Shaping a nanobody against Psb28

The starting design is a nanobody modelled against the photosystem II reaction center protein Psb28 from Synechococcus sp. It lies across a target helix, with CDR3 reaching a neighbouring strand.

Target sequence: MASIEFSPGIQEVPTQVRVLKSKTGNRGSAIFRFEDLKSDTQNILGMRMIDEEGELTTRNIRAKFLNGEFKALEVTYDMETEAEWDRFLRFMERFSAANQMGMA

Starting nanobody: EVQLLESGGGEVQPGGSLRLSCAASGSTSSTLSQSWYRQAPGKQREWVSTIGYSGSTYYAESVKGRFTISRDNAKNTLYLQMSSLRAEDTAVYYCARLDLSEDRNGNLKLYWGQGTLVTVKP

Here is the predicted structure of the unmutated complex.
Amino acid sequence: MASIEFSPGIQEVPTQVRVLKSKTGNRGSAIFRFEDLKSDTQNILGMRMIDEEGELTTRNIRAKFLNGEFKALEVTYDMETEAEWDRFLRFMERFSAANQMGMA
Amino acid sequence: EVQLLESGGGEVQPGGSLRLSCAASGSTSSTLSQSWYRQAPGKQREWVSTIGYSGSTYYAESVKGRFTISRDNAKNTLYLQMSSLRAEDTAVYYCARLDLSEDRNGNLKLYWGQGTLVTVKP
Repeated sequence: MASIEFSPGIQEVPTQVRVLKSKTGNRGSAIFRFEDLKSDTQNILGMRMIDEEGELTTRNIRAKFLNGEFKALEVTYDMETEAEWDRFLRFMERFSAANQMGMA
Repeated sequence: EVQLLESGGGEVQPGGSLRLSCAASGSTSSTLSQSWYRQAPGKQREWVSTIGYSGSTYYAESVKGRFTISRDNAKNTLYLQMSSLRAEDTAVYYCARLDLSEDRNGNLKLYWGQGTLVTVKP
């Protein structure tokens, strides 16, 4: 089953995922937004995207605040090659299927 | 709005072959990946195969060498050629498609078909 974790064993679901891909190359990014975290934000070292083919990881994590209050984590996963995109997209599809994201 | 419709399912004997089709209607210029999944009675839906944006193909270990995913972009149709079918391949087969959102803000949208039944009988 596909999952996202900041802390081992604690599954998270983003409130939004956006994808920015170059038209003329393979460079791009996926940007995840998490507004309601289950994980303790103290000790977050990275995000793991886990499925039947293994793990994808990123440490590009930014906390977002409004008026001194925590609002969200934004996580960026950068990609530079066609193979990285294909692997990421297989994860996203499986994750979306498991969490019923995008189903009418 | 994208709609997906599977066809080509049916009954077949062990060792036989079937070709599944998934016709898409609506805009397809934003498609990122296209896949087949299956769900056997009493089991969770499982991934079978994916064809990526560039045409690279990927398969679950249980179907490698027996199934071939392909597409015809001009006909807006995804295919799964199944060969050397076994009893454990009996399932409802679903096509899925991952697109960028029509509003062009980078959001992803996953579409599913309604499924086509494949039965491998002794």

Numbering runs sequentially along each chain, not by an antibody scheme. Binder S33, S35 and Y37 hydrogen-bond to target E93, while binder S54 and Y58 bond to target E82 and D86, respectively. Binder L32 and L98 rest against target L89, and binder G106 pairs backbone to backbone with target V19. All structures and mutation effects here come from computational prediction, not measurement.

What does L108I in CDR3 do?

Result: The candidate ranks about the same. Isoleucine keeps leucine's contacts with target V19 and M92 and adds V17, suggesting that this greasy patch accepts either shape. The starting design remains the baseline, the best design so far, on which each candidate is built and against which it is judged.

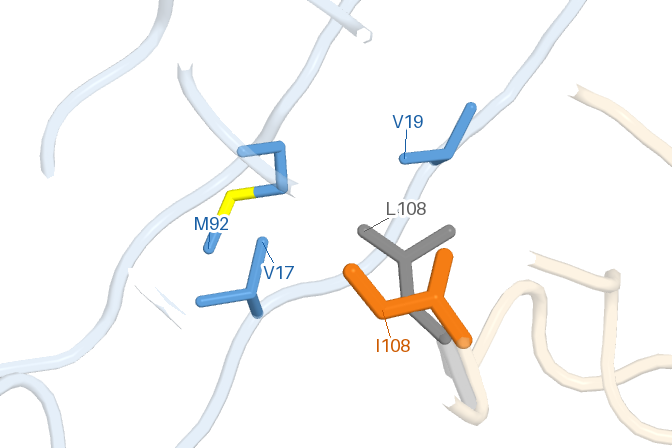
L108I beside target V17, V19 and M92, with the old side chain gray, the new one orange and target residues blue. Here and below, any dashes link polar atoms that lie close in one sampled model; the text counts only contacts that most of the models share.

How does G52K in CDR2 fare?

Result: It ranks far worse. Glycine only grazes target D86, and the lysine variant cannot be placed reliably. Although lysine complements that acid's charge, there may be no room for a long side chain.

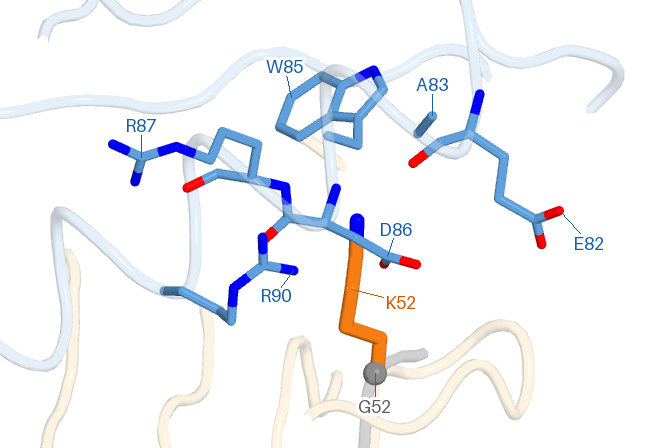
G52K overlaid on the earlier pose, near target E82, D86 and R90.

What comes of S35L/Y58F/L98T, spanning all three CDRs?

Result: The predicted effect is strongly negative, and no dependable pose emerges. The mutations remove the hydroxyls that bond to target E93 and D86 and shorten a hydrophobic side chain against target L89. Any of these losses could matter.

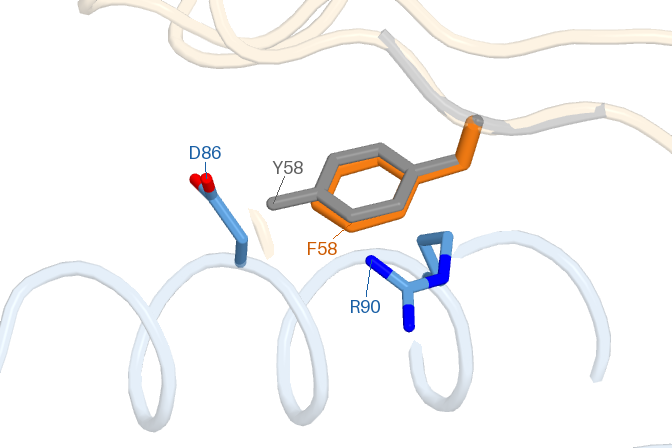
Y58F overlaid on the earlier pose, with target D86 and R90.

What about G52D/S54G/L108N?

Result: This candidate ranks far worse, with its placement uncertain. It puts an acid near target D86, removes the serine that bonds to target E82, and offers a polar amide to target V19 and M92. Charge repulsion and lost hydrophobic contact are both plausible causes.

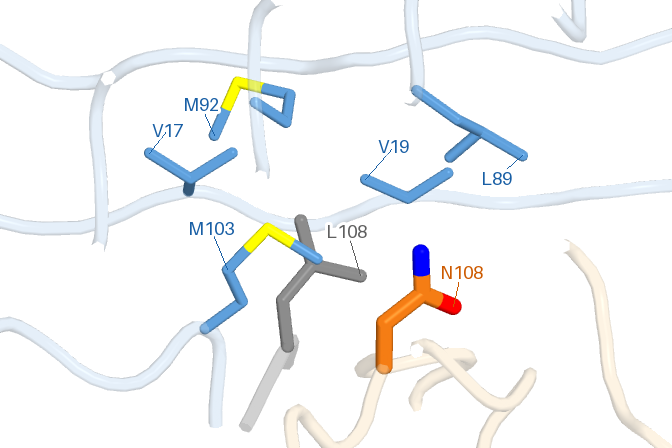
L108N with target V17, V19, L89, M92 and M103.

How does S33Y in CDR1 compare?

Result: It is predicted to impair binding severely. Serine hydrogen-bonds to target E93, whereas the tyrosine variant finds no convincing position. A rigid ring may be too bulky this close to the helix.

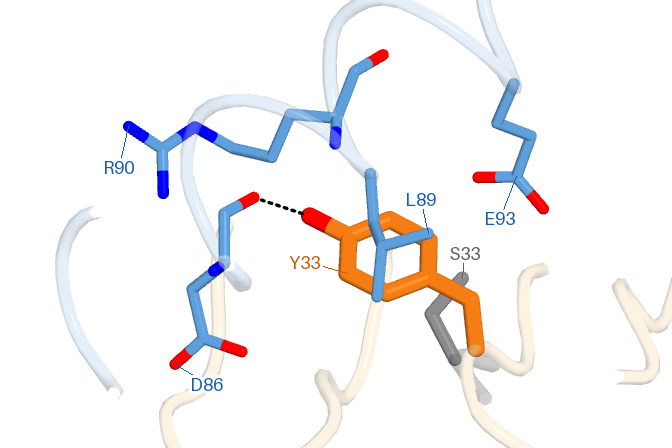
S33Y with target D86, L89, R90 and E93.

Where does Y58F/N105S/L108S land?

Result: It ranks far worse and yields no trustworthy complex. Binder N105 only skims target R18, so likelier causes are the lost hydroxyl bond to target D86 or the missing leucine against target V19 and M92. Neither is tested alone.

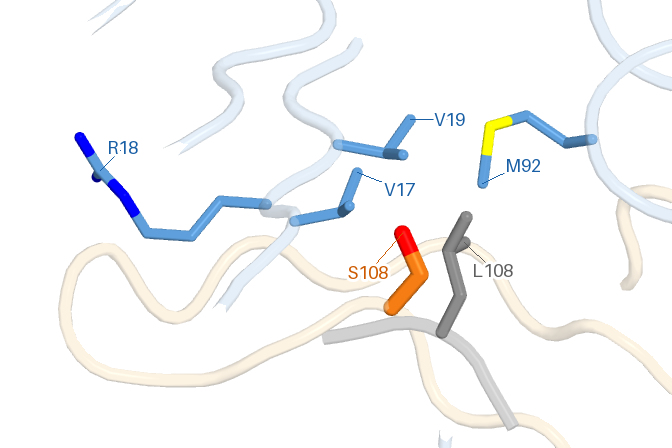
L108S with target V17, R18, V19 and M92.

What happens with S33Q?

Result: The candidate ranks far better and becomes the baseline. Glutamine keeps the hydrogen bond to target E93, and also lies against target L89 and bonds to its backbone. A flexible arm with a polar tip seems to fit where tyrosine's ring does not.

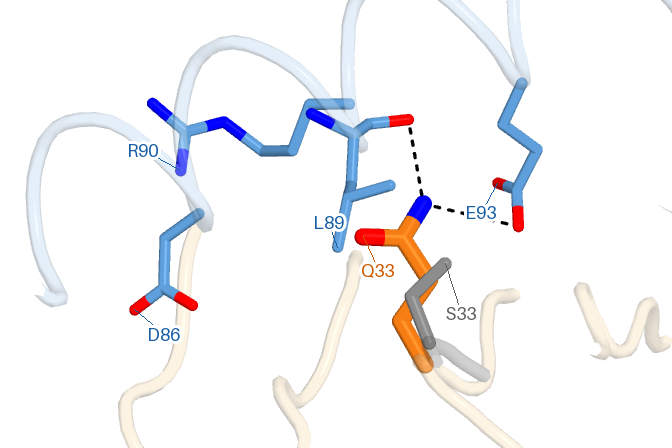
S33Q with target D86, L89, R90 and E93.

What is the effect of L110N in CDR3?

Result: The predicted effect is strongly negative. Leucine covers target E93, S96 and A97, but asparagine only brushes target G102 and M103, and the nanobody sits differently. Hydrophobic bulk here probably helps seat CDR3 on the helix.

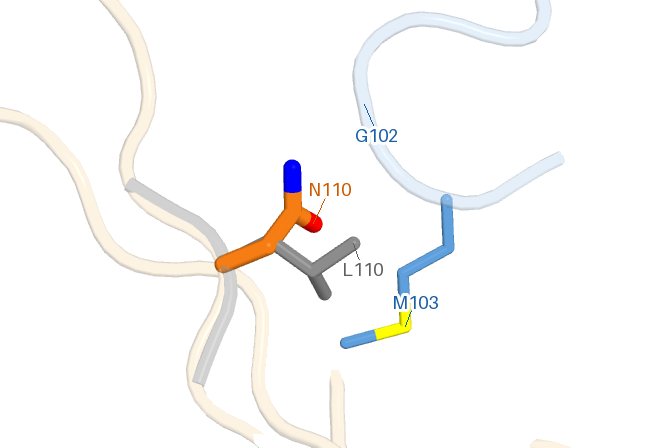
L110N near target G102 and M103, with the old binder overlaid on the new pose.

How does Q33S/N105G/N107L perform?

Result: It ranks far worse. Binder L107 gains closer contact with target Q16 and R18, and position 105 stays peripheral. However, S33 hardly reaches target E93, and binder Y37 loses its bond to that acid. Given the S33Q result, giving up glutamine is the likeliest cause.

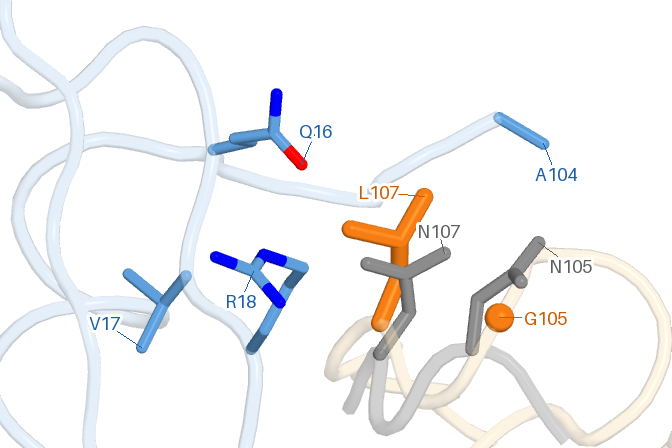
N107L and N105G with target Q16, V17, R18 and A104.

What does L110F do?

Result: It is predicted to improve binding and is carried forward. Phenylalanine keeps contact with target E93 and S96 and trades A97 for M92, while binder Y37 gains a bond to the backbone of target R94. The larger nonpolar surface may fill this site more fully, consistent with asparagine's poor showing.

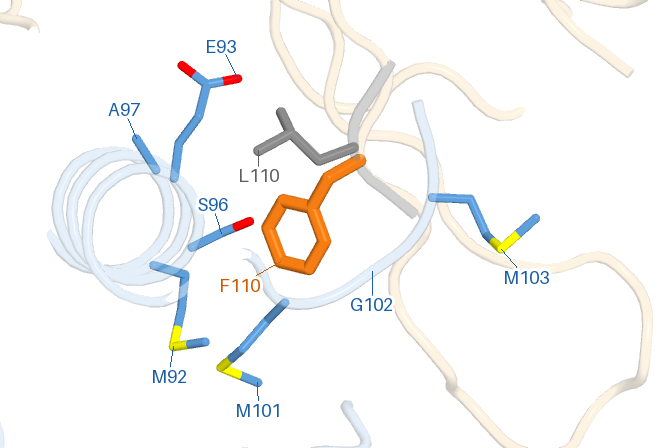
L110F among target M92, E93, S96 and A97.

And S35D in CDR1?

Result: The candidate ranks far worse. A hydroxyl that bonds to target E93 gives way to a negative charge beside it, and binder Q33 and Y37 lose their bonds to E93 too. Repulsion probably disrupts the whole cluster.

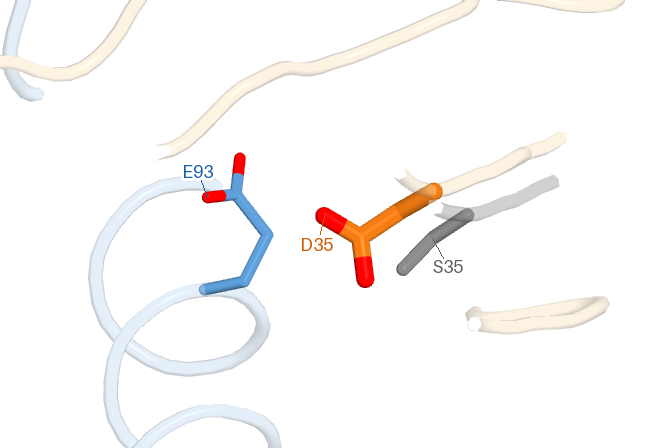
S35D beside target E93.

What follows from S54G/N107R/K109E?

Result: The predicted effect is positive, and all three mutations join the baseline. Glycine gives up the bond to target E82, R107 scarcely reaches target V17, and position 109 has no lasting contact before or after. Elsewhere, binder Y53 now meets target K21 and bonds to target N26, while binder Q33 adds a bond to the backbone of target R90. Glycine may let CDR2 settle differently, but no single mutation can take the credit.

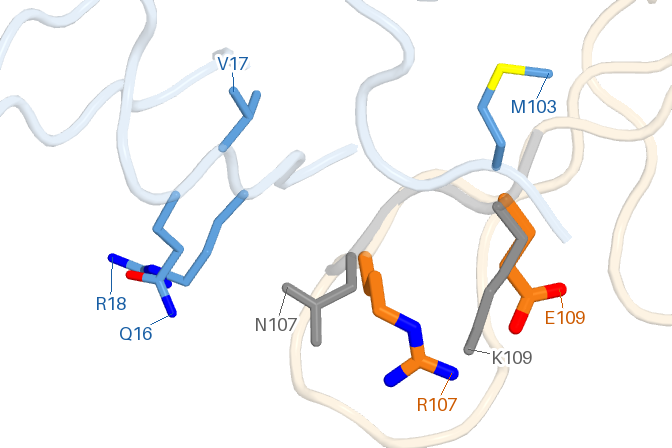
N107R and K109E with target Q16, V17, R18 and M103.

How does T50Q/L100I/N105Y turn out?

Result: It ranks far worse. Binder positions 50 and 100 still meet target R90 and V19, respectively, and Y105 gains target L20. Binder Q33 loses its bond to the R90 backbone, and binder W112 shifts from target M103 to Q100. These mixed changes do not clearly explain so large a drop.

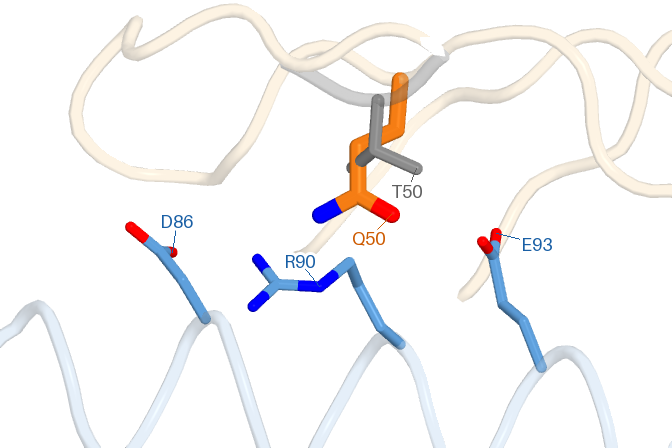
T50Q with target D86, R90 and E93.

What about Y111W in CDR3?

Result: It is predicted to impair binding greatly. Tyrosine makes no persistent target contact, and the variant has no reliable pose, so the contacts leave this unexplained.

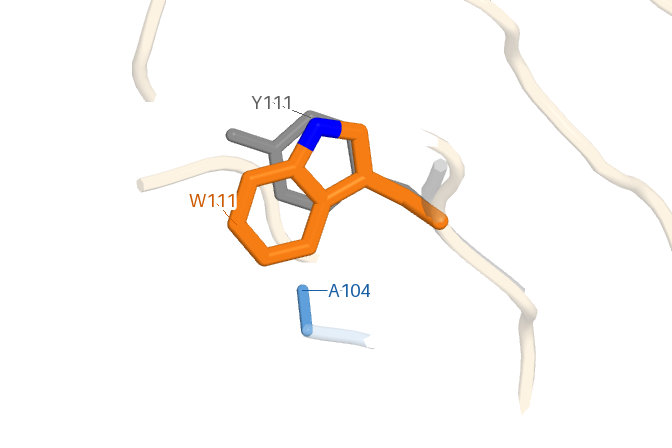
Y111W overlaid on the earlier pose, near target A104.

How does G55K in CDR2 compare?

Result: It ranks worse. Glycine lightly touches target E82, while lysine finds no stable partner. Binder Y53 loses target K21 and N26, and binder Q33 loses its bond to the backbone of target R90. The loop's shape may depend on glycine's flexibility.

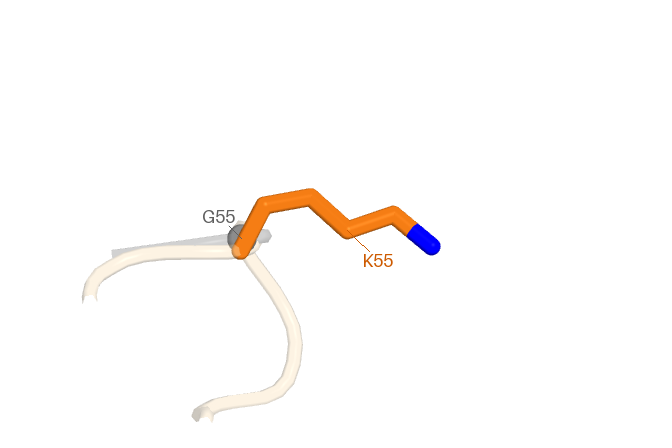
G55K, with no target residue close enough to be drawn.

What does S35K/Y53K/N105E do?

Result: The predicted effect is strongly negative, with no credible pose. The candidate removes a hydroxyl bonded to target E93, replaces a ring lying against target K21, E82 and W85, and adds an acid near target R18. Lysine could in principle pair with E93, but crowding or loss of the ring may outweigh that.

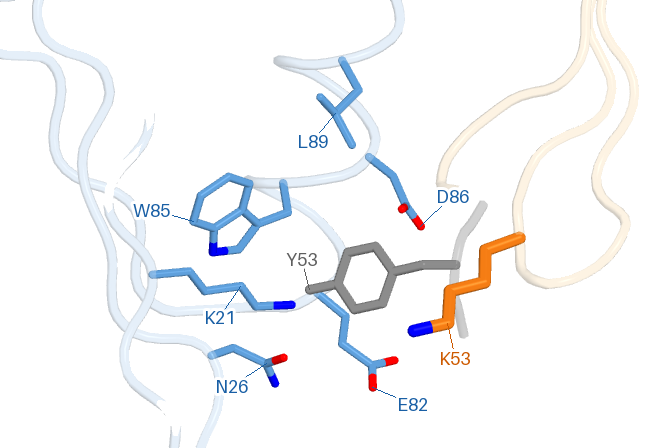
Y53K with target K21, N26, E82 and W85.

The best design overall carries S33Q/S54G/N107R/K109E/L110F. It ranks far better than the start, and its interface is predicted with confidence.

Final nanobody: EVQLLESGGGEVQPGGSLRLSCAASGSTSSTLQQSWYRQAPGKQREWVSTIGYGGSTYYAESVKGRFTISRDNAKNTLYLQMSSLRAEDTAVYYCARLDLSEDRNGRLEFYWGQGTLVTVKP

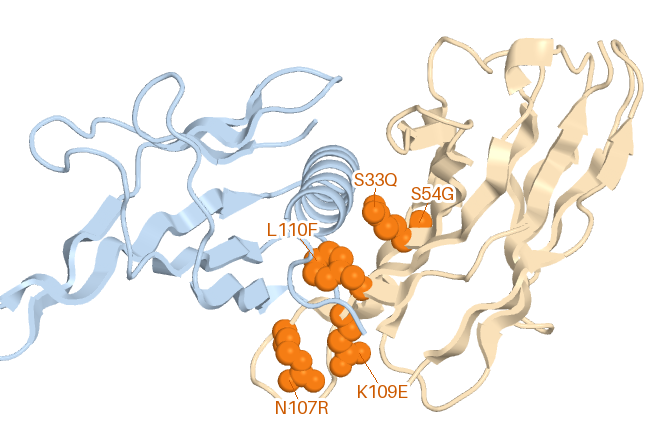
The final complex, with the target pale blue, the binder pale orange and side chains that differ from the start as orange spheres.

The predictions favor a binder that surrounds target E93 with neutral hydrogen-bond donors: glutamine at 33, serine at 35 and tyrosine at 37. Around these they favor nonpolar cover, with binder L32 and L98 on target L89, leucine or isoleucine at 108 on target V19 and M92, and phenylalanine at 110 along the helix. The best model also keeps binder Y53 against target W85, binder Y58 bonded to target D86, and binder G106 paired with the target strand.

The predictions disfavor an acid at binder position 35, tyrosine at 33, asparagine at 110, tryptophan at 111, and lysine in place of G52 or G55. Polar residues at 108 and removal of the Y58 hydroxyl also look risky, though that evidence comes only from combined mutations.